# Designing an antibody Fv against a LytR/AlgR family response regulator

The target was a LytR/AlgR family response regulator transcription factor from Eubacterium aggregans.

Target sequence: MSNEWDVLKENEYFPYTCGRETYLYMQKQIEDYRRRSDKLLVHIGKRSCFLKTESILFVEANRHHCIVRQVADRVEIDESITELSVGLPKHFLRVHRSFIINLYYIERLDYGRASLGHGIEVPIPKQRYREIKETVIARLGEIGLALDGQVVDS

Starting Fv, numbered sequentially along each chain: VH: QVQLQQPGAELVRPGASVKLSCKASGYTFTRYDINWFKQRPDQGLEWIGRIAPHIGLVHYNQKFKDKAILTVDRSSSTAYMQLSSLTSEDSAVYYCTRMRYPSGSGDVKDYWGQGTSVTVSS VL: DVVMTQTPLSLPVSLGDQASISCRSSQTLQDFNSNNLLHWYLQKPGQSPKLLIYKVSNRASGVPDRFSGSGSGTDFTLKISRVEAEDLGVYFCSQTFLIPITFGGGTKLEIK

A model of the two together, with the target as the first chain:
């Protein structure tokens, strides 16, 4: 029985060669995955995929699944937004029951919306705006950033 | 007022590298991304990539990922693009931009540098 | 990559004419909430591009109301109700929905 890393399709970028070099490569990939927060393992049917967290703008709930909005693509994944939120780095914040944003992309926070650059916007619940704004400011501070774009020393 | 200052011209030899500058003034440099574009008469405008100055995060057009390196120097409010292994195909005007599509009252305007004309000649 | 196709490539007009420029994208530019990330620029000779219209129909600061944009999904139009001499140059549509950011090939607005 294959583990999750072995379910990738033949035409996905993954070496098929067998031998000691392949074994060492696979061990390295597994070890790197366990230590890194820059890759997110997600599932699409029987397939497992790695998404670069730095390329994720936001996540949107879609019924029982999520749409992960990347800078270059959109992909529907099997995980729920709640499941996904547990595994994301601390620069991701759930700002809406249906949206998680990547705070590295936040350019502006207004009443009712967050702006993520290139004209992309995500809704913020108006009745929770003050709470969410305070949380955004606090989380940005934890990662050395501020809403005005200053880099804050730790 | 907002300015993105670029040198007007660079003359470089084939095979060399050049580092193009984009000095920002009149706004908080780290608040907005800098995008870079290449313009040739026969190919129009091509997006090279963008850099988020506050964290140094870069996204490249795959066409340029082995050609261009985007960096920033926050202390001087300057963005840089290094072009390597220059050929005649790299002769173009290169723009840096603070791209904005206003989202609310008091939002800032879209702004483009004047461009640097790079000429690659033997 | 999202391919942006502009027509016509050249648009000769007389001053005072109405002008219409079409832009088609190879895939939808509409996001989850009817956001269409399609923009229009004007580039005059020797100048950098200047933003005219953003998000389909919003005029940038200082752009006269004779410029209007419309469309959704994959089909977009820029209209100039009465062309003036200052409107001459090359018009580009651009999308920012996905990277790489891509531009149409341009439409040269010129006097007959």
């Amino acid at each position: 029985m294959s583990n999750e890393w072995d379910v990738l399709k033949e035409n996905e970028y993954f070496p098929y060669t067998c031998g000691r070099e392949t074994y060492l490569y696979m061990q390295k990939q597994i070890e790197d995955y366990r230590r890194r927060s820059d890759k997110l393992l997600v599932h699409i049917g029987k397939r497992s995929c790695f998404l670069k967290t730095e390329s994720i703008l936001f996540v949107e709930a879609n019924r029982h699944h999520c749409i992960v909005r990347q800078v270059a693509d959109r992909v529907e994944i099997d995980e729920s937004i709640t499941e996904l939120s547990v595994g994301l780095p601390k620069h991701f914040l759930r700002v809406h029951r249906s949206f998680i944003i990547n705070l590295y992309y936040i350019e502006r926070l207004d009443y009712g919306r967050a702006s993520l650059g290139h004209g992309i916007e995500v809704p913020i619940p108006k009745q929770r705006y003050r709470e969410i704004k305070e949380t955004v400011i606090a989380r940005l501070g934890e990662i050395g950033l501020a809403l005005d774009g200053q880099v804050v020393d730790s | 007022q907002v300015q993105l200052q670029q040198p007007g011209a660079e003359l470089v030899r084939p095979g060399a590298s050049v580092k193009l500058s984009c000095k920002a003034s009149g706004y908080t440099f780290t608040r907005y991304d800098i995008n870079w574009f290449k313009q040739r008469p026969d190919q129009g405008l091509e997006w090279i990539g963008r850099i988020a100055p506050h964290i140094g995060l870069v996204h490249y057009n795959q066409k340029f990922k082995d050609k261009a390196i985007l960096t920033v120097d926050r202390s001087s409010s300057t963005a840089y693009m290094q072009l390597s292994s220059l050929t005649s195909e790299d002769s173009a005007v290169y723009y840096c931009t603070r791209m904005r599509y206003p989202s609310g009252s008091g939002d800032v305007k879209d702004y483009w540098g004047q461009g640097t004309s790079v000429t690659v000649s033997s | 990559d999202v391919v942006m196709t502009q027509t016509p490539l050249s648009l000769p007009v007389s001053l005072g004419d109405q002008a219409s420029i079409s832009c088609r994208s190879s895939q939808t530019l509409q996001d989850f909430n009817s956001n269409n990330l399609l923009h229009w620029y004007l580039q005059k000779p020797g100048q950098s591009p200047k933003l005219l219209i953003y998000k389909v129909s919003n005029r940038a600061s200082g752009v006269p109301d004779r410029f209007s944009g419309s469309g959704s999904g994959t089909d977009f139009t820029l209209k100039i109700s009465r062309v003036e001499a200052e409107d001459l140059g090359v018009y580009f549509c651009s999308q920012t929905f996905l990277i790489p950011i891509t531009f149409g090939g341009g439409t040269k607005l010129e006097i007959k």

All structures and binding effects here were computed and would need experiments to confirm them.

## The CDR-H3 and CDR-L3 loops

Step 1 introduced VH Gly104Ser in CDR-H3, where the glycine had only grazed target Arg108, Asp110 and Arg113. The mutation was expected to enhance affinity, and the variant became the template. The serine itself just brushed Arg108 and Asp110, but VH Val2, Arg98 and Val108 gained contacts with the target's C-terminal tail, including a salt bridge from Arg98 to target Asp153. The contacts of VH Arg31 with target Asp148 and VH Ser105 with target Arg108 were lost. Serine is less flexible than glycine, so the benefit may have come indirectly, through the loop's shape.

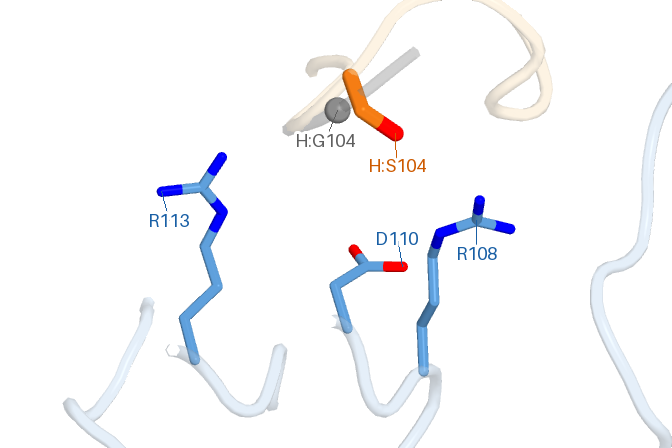
VH Gly104Ser near target Arg108, Asp110 and Arg113, with the old side chain gray, the new one orange and target residues blue. The close-ups each come from a single predicted structure, whose polar contacts are dashed; only those that persist from model to model count as bonds in the text.

Step 2 tested VL Phe97Leu in CDR-L3. The phenylalanine lay against target Arg74, and its backbone hydrogen-bonded to target Arg69. This mutation was predicted to diminish binding sharply. No reliable bound arrangement emerged, perhaps because leucine lacks the flat aromatic face that suits an arginine.

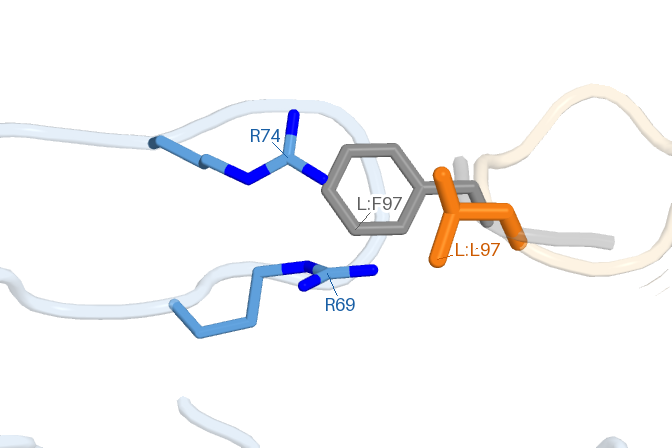
VL Phe97Leu with target Arg69 and Arg74.

Nearby, VL Ile99 rested on target Val71 and Ala72 and shared a backbone hydrogen bond with Val71. Step 3, VL Ile99Leu, underperformed badly in silico. Leucine kept both interactions with Val71 but lost Ala72. VH Arg31 traded the backbone of target Glu107 for Asp148, and VH Val2 and Arg98 let go of target Asp153. Since the two side chains are isomers, the position of the branch probably mattered to the fit.

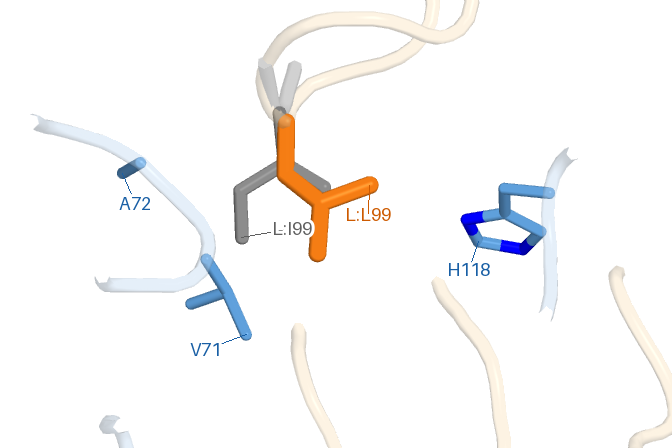
VL Ile99Leu with target Val71, Ala72 and His118.

Step 4 made VH Met99Leu at a CDR-H3 position with no lasting target contact. Predicted binding was essentially unchanged, and the template was kept. Leucine came lightly against target His118 and VH Ser104 gained a hydrogen bond to target Asp110, while VH Val108 lost target Val151. Either hydrophobic side chain seemed acceptable here.

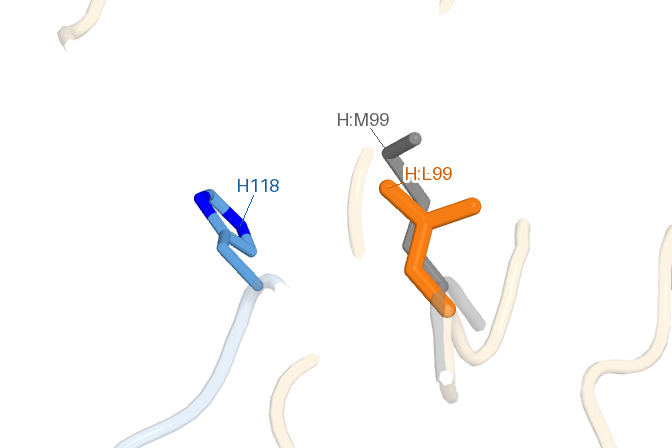
VH Met99Leu beside target His118.

VH Pro102, in the same loop, also had no consistent partner on the target. With VH Pro102Ser in step 5, the Fv was far less likely to bind, by the model, and could not be placed with certainty. Contacts did not explain this, but proline restricts the backbone and may have held the neighboring VH Tyr101 and Ser103 in position.

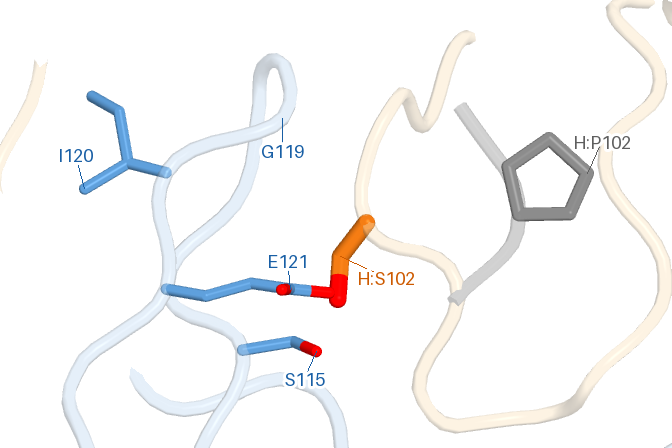
VH Pro102Ser, overlaid on the template's pose, near target Ser115, Gly119, Ile120 and Glu121.

## Around target His118 and the C-terminal tail

In CDR-H2, VH Arg50 both hydrogen-bonded to target His118 and leaned against it. Step 6 substituted VH Arg50Trp, which was expected to reduce affinity greatly. The complex was no longer well defined. A broad, rigid indole probably could not reproduce the reach and bonding geometry of arginine.

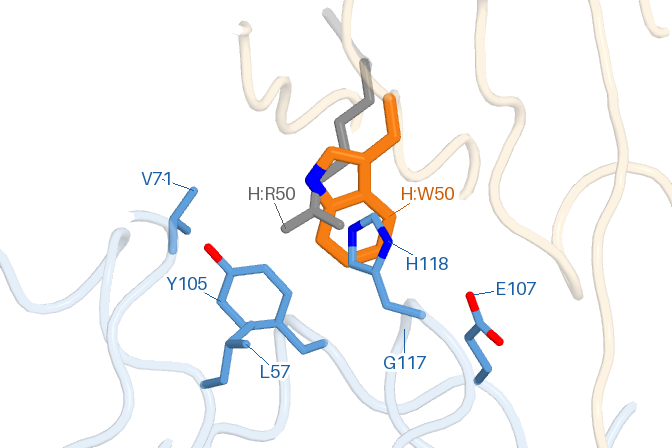
VH Arg50Trp among target Val71, Tyr105, Glu107 and His118.

Step 7 brought VL His39Ser to CDR-L1, replacing a residue that made no regular contact with the target. Predicted binding fell steeply, and no dependable binding mode was found. No direct interaction accounted for this. The position typically lies where VL meets VH, so a small serine may have left the loops poorly supported.

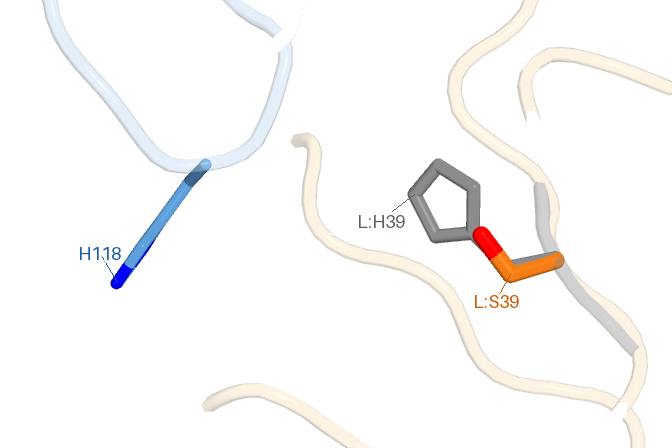
VL His39Ser, overlaid on the template's pose, with target His118.

Step 8 was VH Arg31Asn in CDR-H1, where the arginine hydrogen-bonded to the backbone of target Glu107 and touched Leu147. The variant performed about like the template in silico and was not adopted. Asparagine settled against target Asp148 instead. VH Arg50 lost its hydrogen bond to target His118 and met Tyr105, while VH Val108 left target Val151. Position 31 apparently could manage with a shorter, neutral side chain.

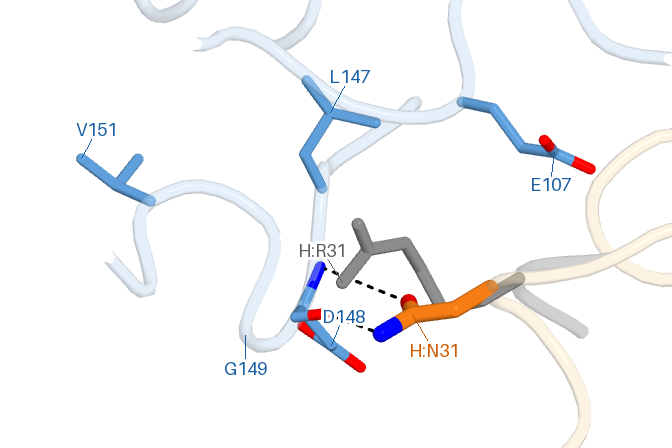
VH Arg31Asn near target Glu107, Leu147 and Asp148.

VH Asn35, also in CDR-H1, hydrogen-bonded to target His118. The mutation in step 9, VH Asn35Thr, was predicted to diminish binding severely, and the Fv's placement became uncertain. Threonine is polar too, but it is shorter and branches close to the backbone, so its hydroxyl may have been unable to reach the histidine.

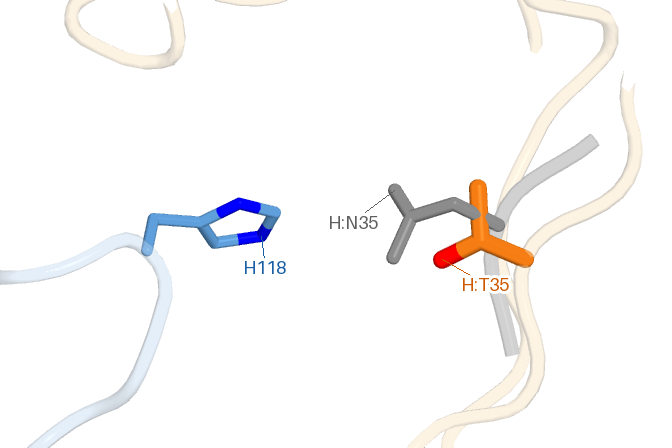
VH Asn35Thr with target His118.

Step 10 placed VH Tyr111Glu at the base of CDR-H3, where the tyrosine had no persistent target contact. The model judged this variant much less likely to bind and gave no trustworthy complex. The contacts offered no explanation. Losing the ring may have unsettled the loop, or the new charge may have been unwelcome near the acidic tail of the target.

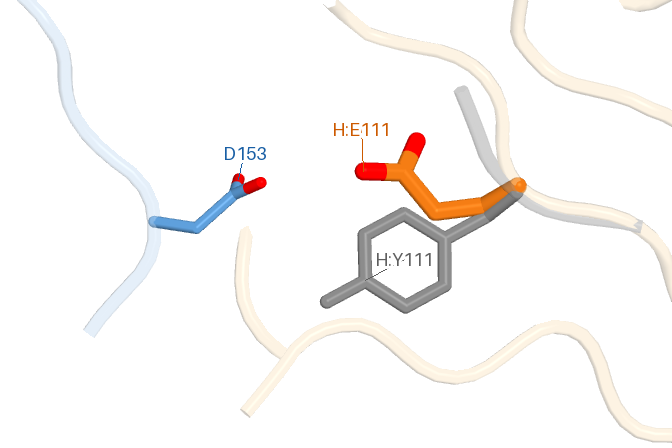
VH Tyr111Glu, overlaid on the template's pose, with target Asp153.

Step 11 returned to the arginine that lay against target His118 and hydrogen-bonded to it, this time with VH Arg50Ser. The variant underperformed by a wide margin in silico, with no clear docking arrangement. Thus neither a small polar residue nor a large aromatic one replaced arginine. Because step 8 lost the hydrogen bond without a penalty, the side chain's length, shape or charge likely mattered more than that bond alone.

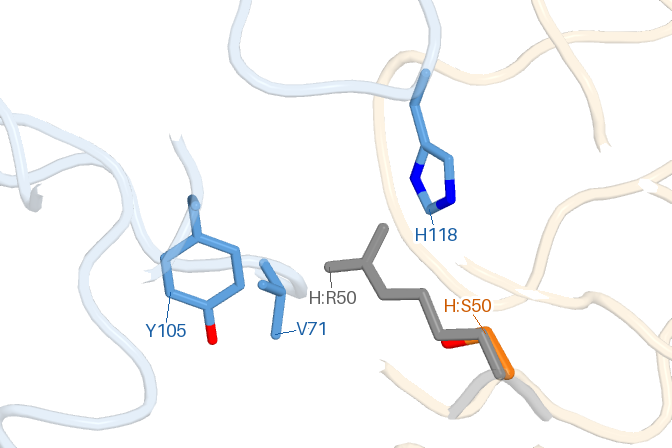
VH Arg50Ser with target Val71, Tyr105 and His118.

In CDR-H3, VH Val108 lay along target Val151, Val152 and Asp153. Step 12 enlarged it with VH Val108Leu. A large drop in affinity was expected, and the model did not settle on a bound position. Steps 4 and 8 had given up the Val151 contact harmlessly, so crowding or a change in loop shape seemed the likelier cause.

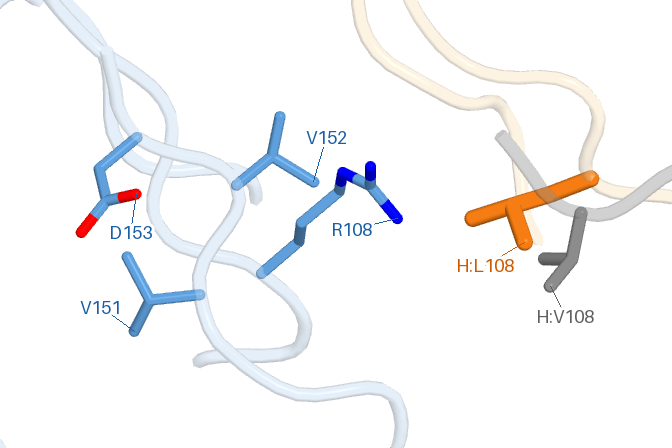
VH Val108Leu with target Arg108, Val151, Val152 and Asp153.

## The target's aromatic patches and neighboring surfaces

Step 13 examined VL Phe32Leu in CDR-L1. The ring sat against target Phe58, Glu60, Phe99 and Pro123. The mutation was predicted to diminish binding heavily and yielded no convincing complex. Phenylalanines and proline are good partners for an aromatic ring, and the smaller leucine probably could not cover this patch.

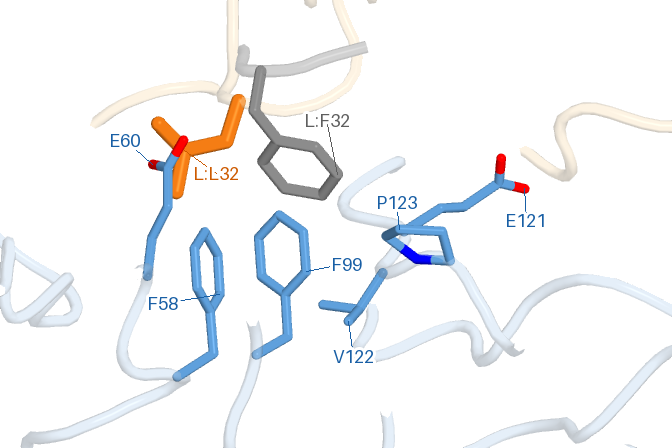
VL Phe32Leu, overlaid on the template's pose, with target Phe58, Glu60, Phe99 and Pro123.

Step 14 introduced VH Ala52Leu in CDR-H2, where the alanine had no sustained contact with the target. This mutation was predicted to boost binding greatly, and the variant became the template, retaining VH Ser104. Leucine reached target Tyr105, which VH Leu57 and His59 already touched. New hydrogen bonds joined VH Asp33 to target His118 and VH Arg31 to the backbone of target Gln150. The tail contacts that VH Val2, Arg98 and Val108 had gained in step 1 were lost, suggesting they were dispensable. The larger hydrophobic side chain probably filled a gap beside the tyrosine ring.

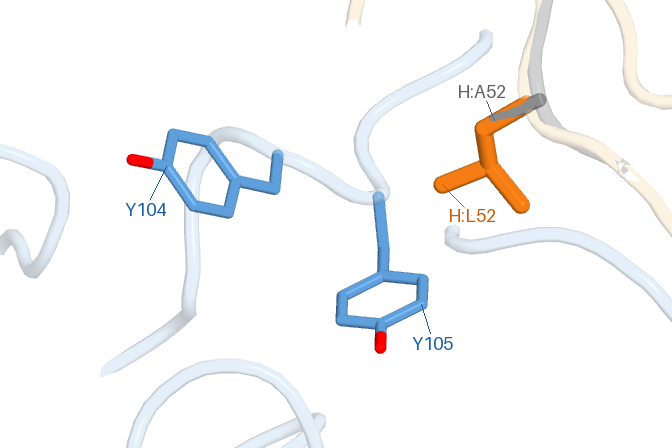
VH Ala52Leu with target Tyr104 and Tyr105.

In CDR-H1, VH Tyr32 rested against target Glu107. Step 15, VH Tyr32Glu, was expected to reduce affinity. The glutamate still touched Glu107, but now set negative charge against negative charge. VH Arg100 lost its salt bridge to Glu107, and VH Arg31 lost its bond to target Gln150 and moved away from Arg108. Repulsion was the likely cause, especially with VH Asp33 already close to Glu107.

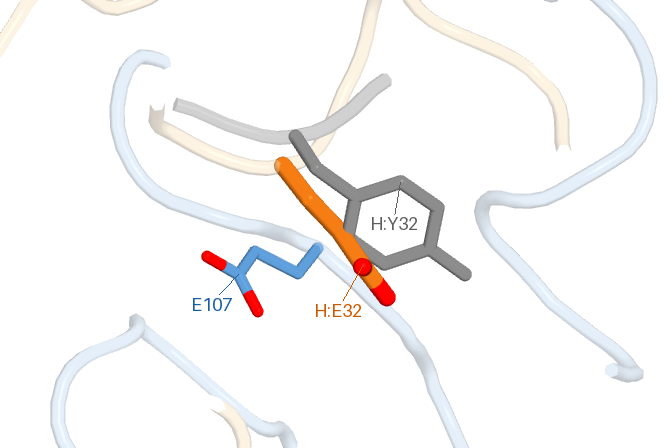
VH Tyr32Glu beside target Glu107.

Step 16 tried VL Leu98Ile in CDR-L3, where leucine contacted target Ala72 and Asp73. By the model, the variant was about as likely to bind as the template, which stayed in place. Isoleucine kept Ala72 and gave up Asp73. This position appeared less sensitive to branching than its neighbor, VL Ile99.

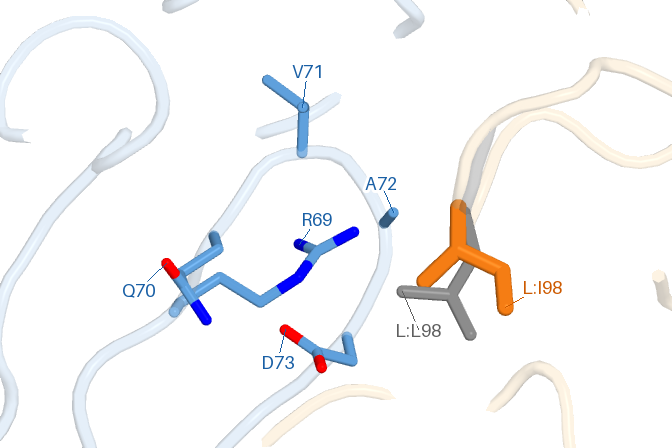
VL Leu98Ile along target Arg69 to Asp73.

VH Tyr101 in CDR-H3 covered target His118 and Gly119. Step 17 exchanged it through VH Tyr101Asp, and the variant strongly underperformed the template in silico. Aspartate formed a salt bridge with target Arg108, but the Fv shifted on the target. VH Arg100 lost its salt bridge to target Glu107, and VH Arg31 no longer lay near target Arg108 or bonded to Gln150. The new charge pair apparently could not make up for the missing ring and the displaced contacts.

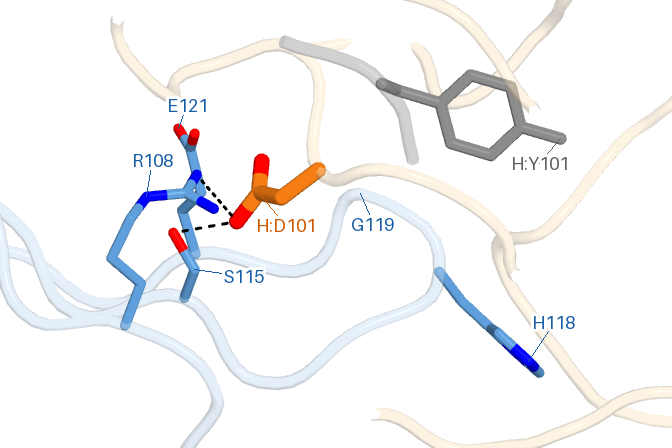
VH Tyr101Asp with target Arg108, His118 and Gly119.

## The assembled interface

The best design was the template from step 14, carrying VH Gly104Ser and VH Ala52Leu. It far outperformed the starting Fv in silico, and its interface was modelled with confidence.

Final Fv sequence: VH: QVQLQQPGAELVRPGASVKLSCKASGYTFTRYDINWFKQRPDQGLEWIGRILPHIGLVHYNQKFKDKAILTVDRSSSTAYMQLSSLTSEDSAVYYCTRMRYPSSSGDVKDYWGQGTSVTVSS VL: DVVMTQTPLSLPVSLGDQASISCRSSQTLQDFNSNNLLHWYLQKPGQSPKLLIYKVSNRASGVPDRFSGSGSGTDFTLKISRVEAEDLGVYFCSQTFLIPITFGGGTKLEIK

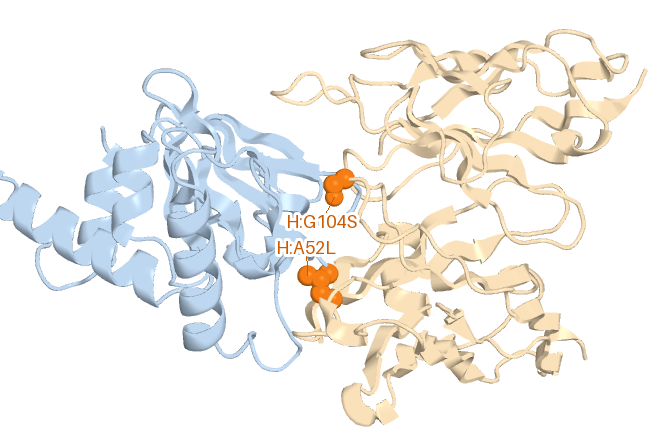
The whole final complex, with the target pale blue, the Fv pale orange and the side chains that differ from the start shown as orange spheres.

The predictions favored a close fit around target His118, with arginine at VH 50, asparagine at VH 35 and tyrosine at VH 101. They favored hydrophobic bulk against target Tyr105, supplied by VH Leu52. On the light chain, they preferred an aromatic ring at VL 32 for the patch around target Phe58 and Phe99, another at VL 97 for target Arg74, and isoleucine at VL 99 for target Val71 and Ala72.

The model also favored serine over glycine at VH 104, valine over leucine at VH 108, and keeping VH Pro102, VH Tyr111 and VL His39, which may have shaped the loops without steadily touching the target. VH 31, VH 99 and VL 98 each tolerated the one alternative tried. The changes to avoid, by these predictions, were adding negative charge beside target Glu107, trading contacting aromatic rings for smaller side chains, and assuming that a conservative swap or a new salt bridge would preserve the fit.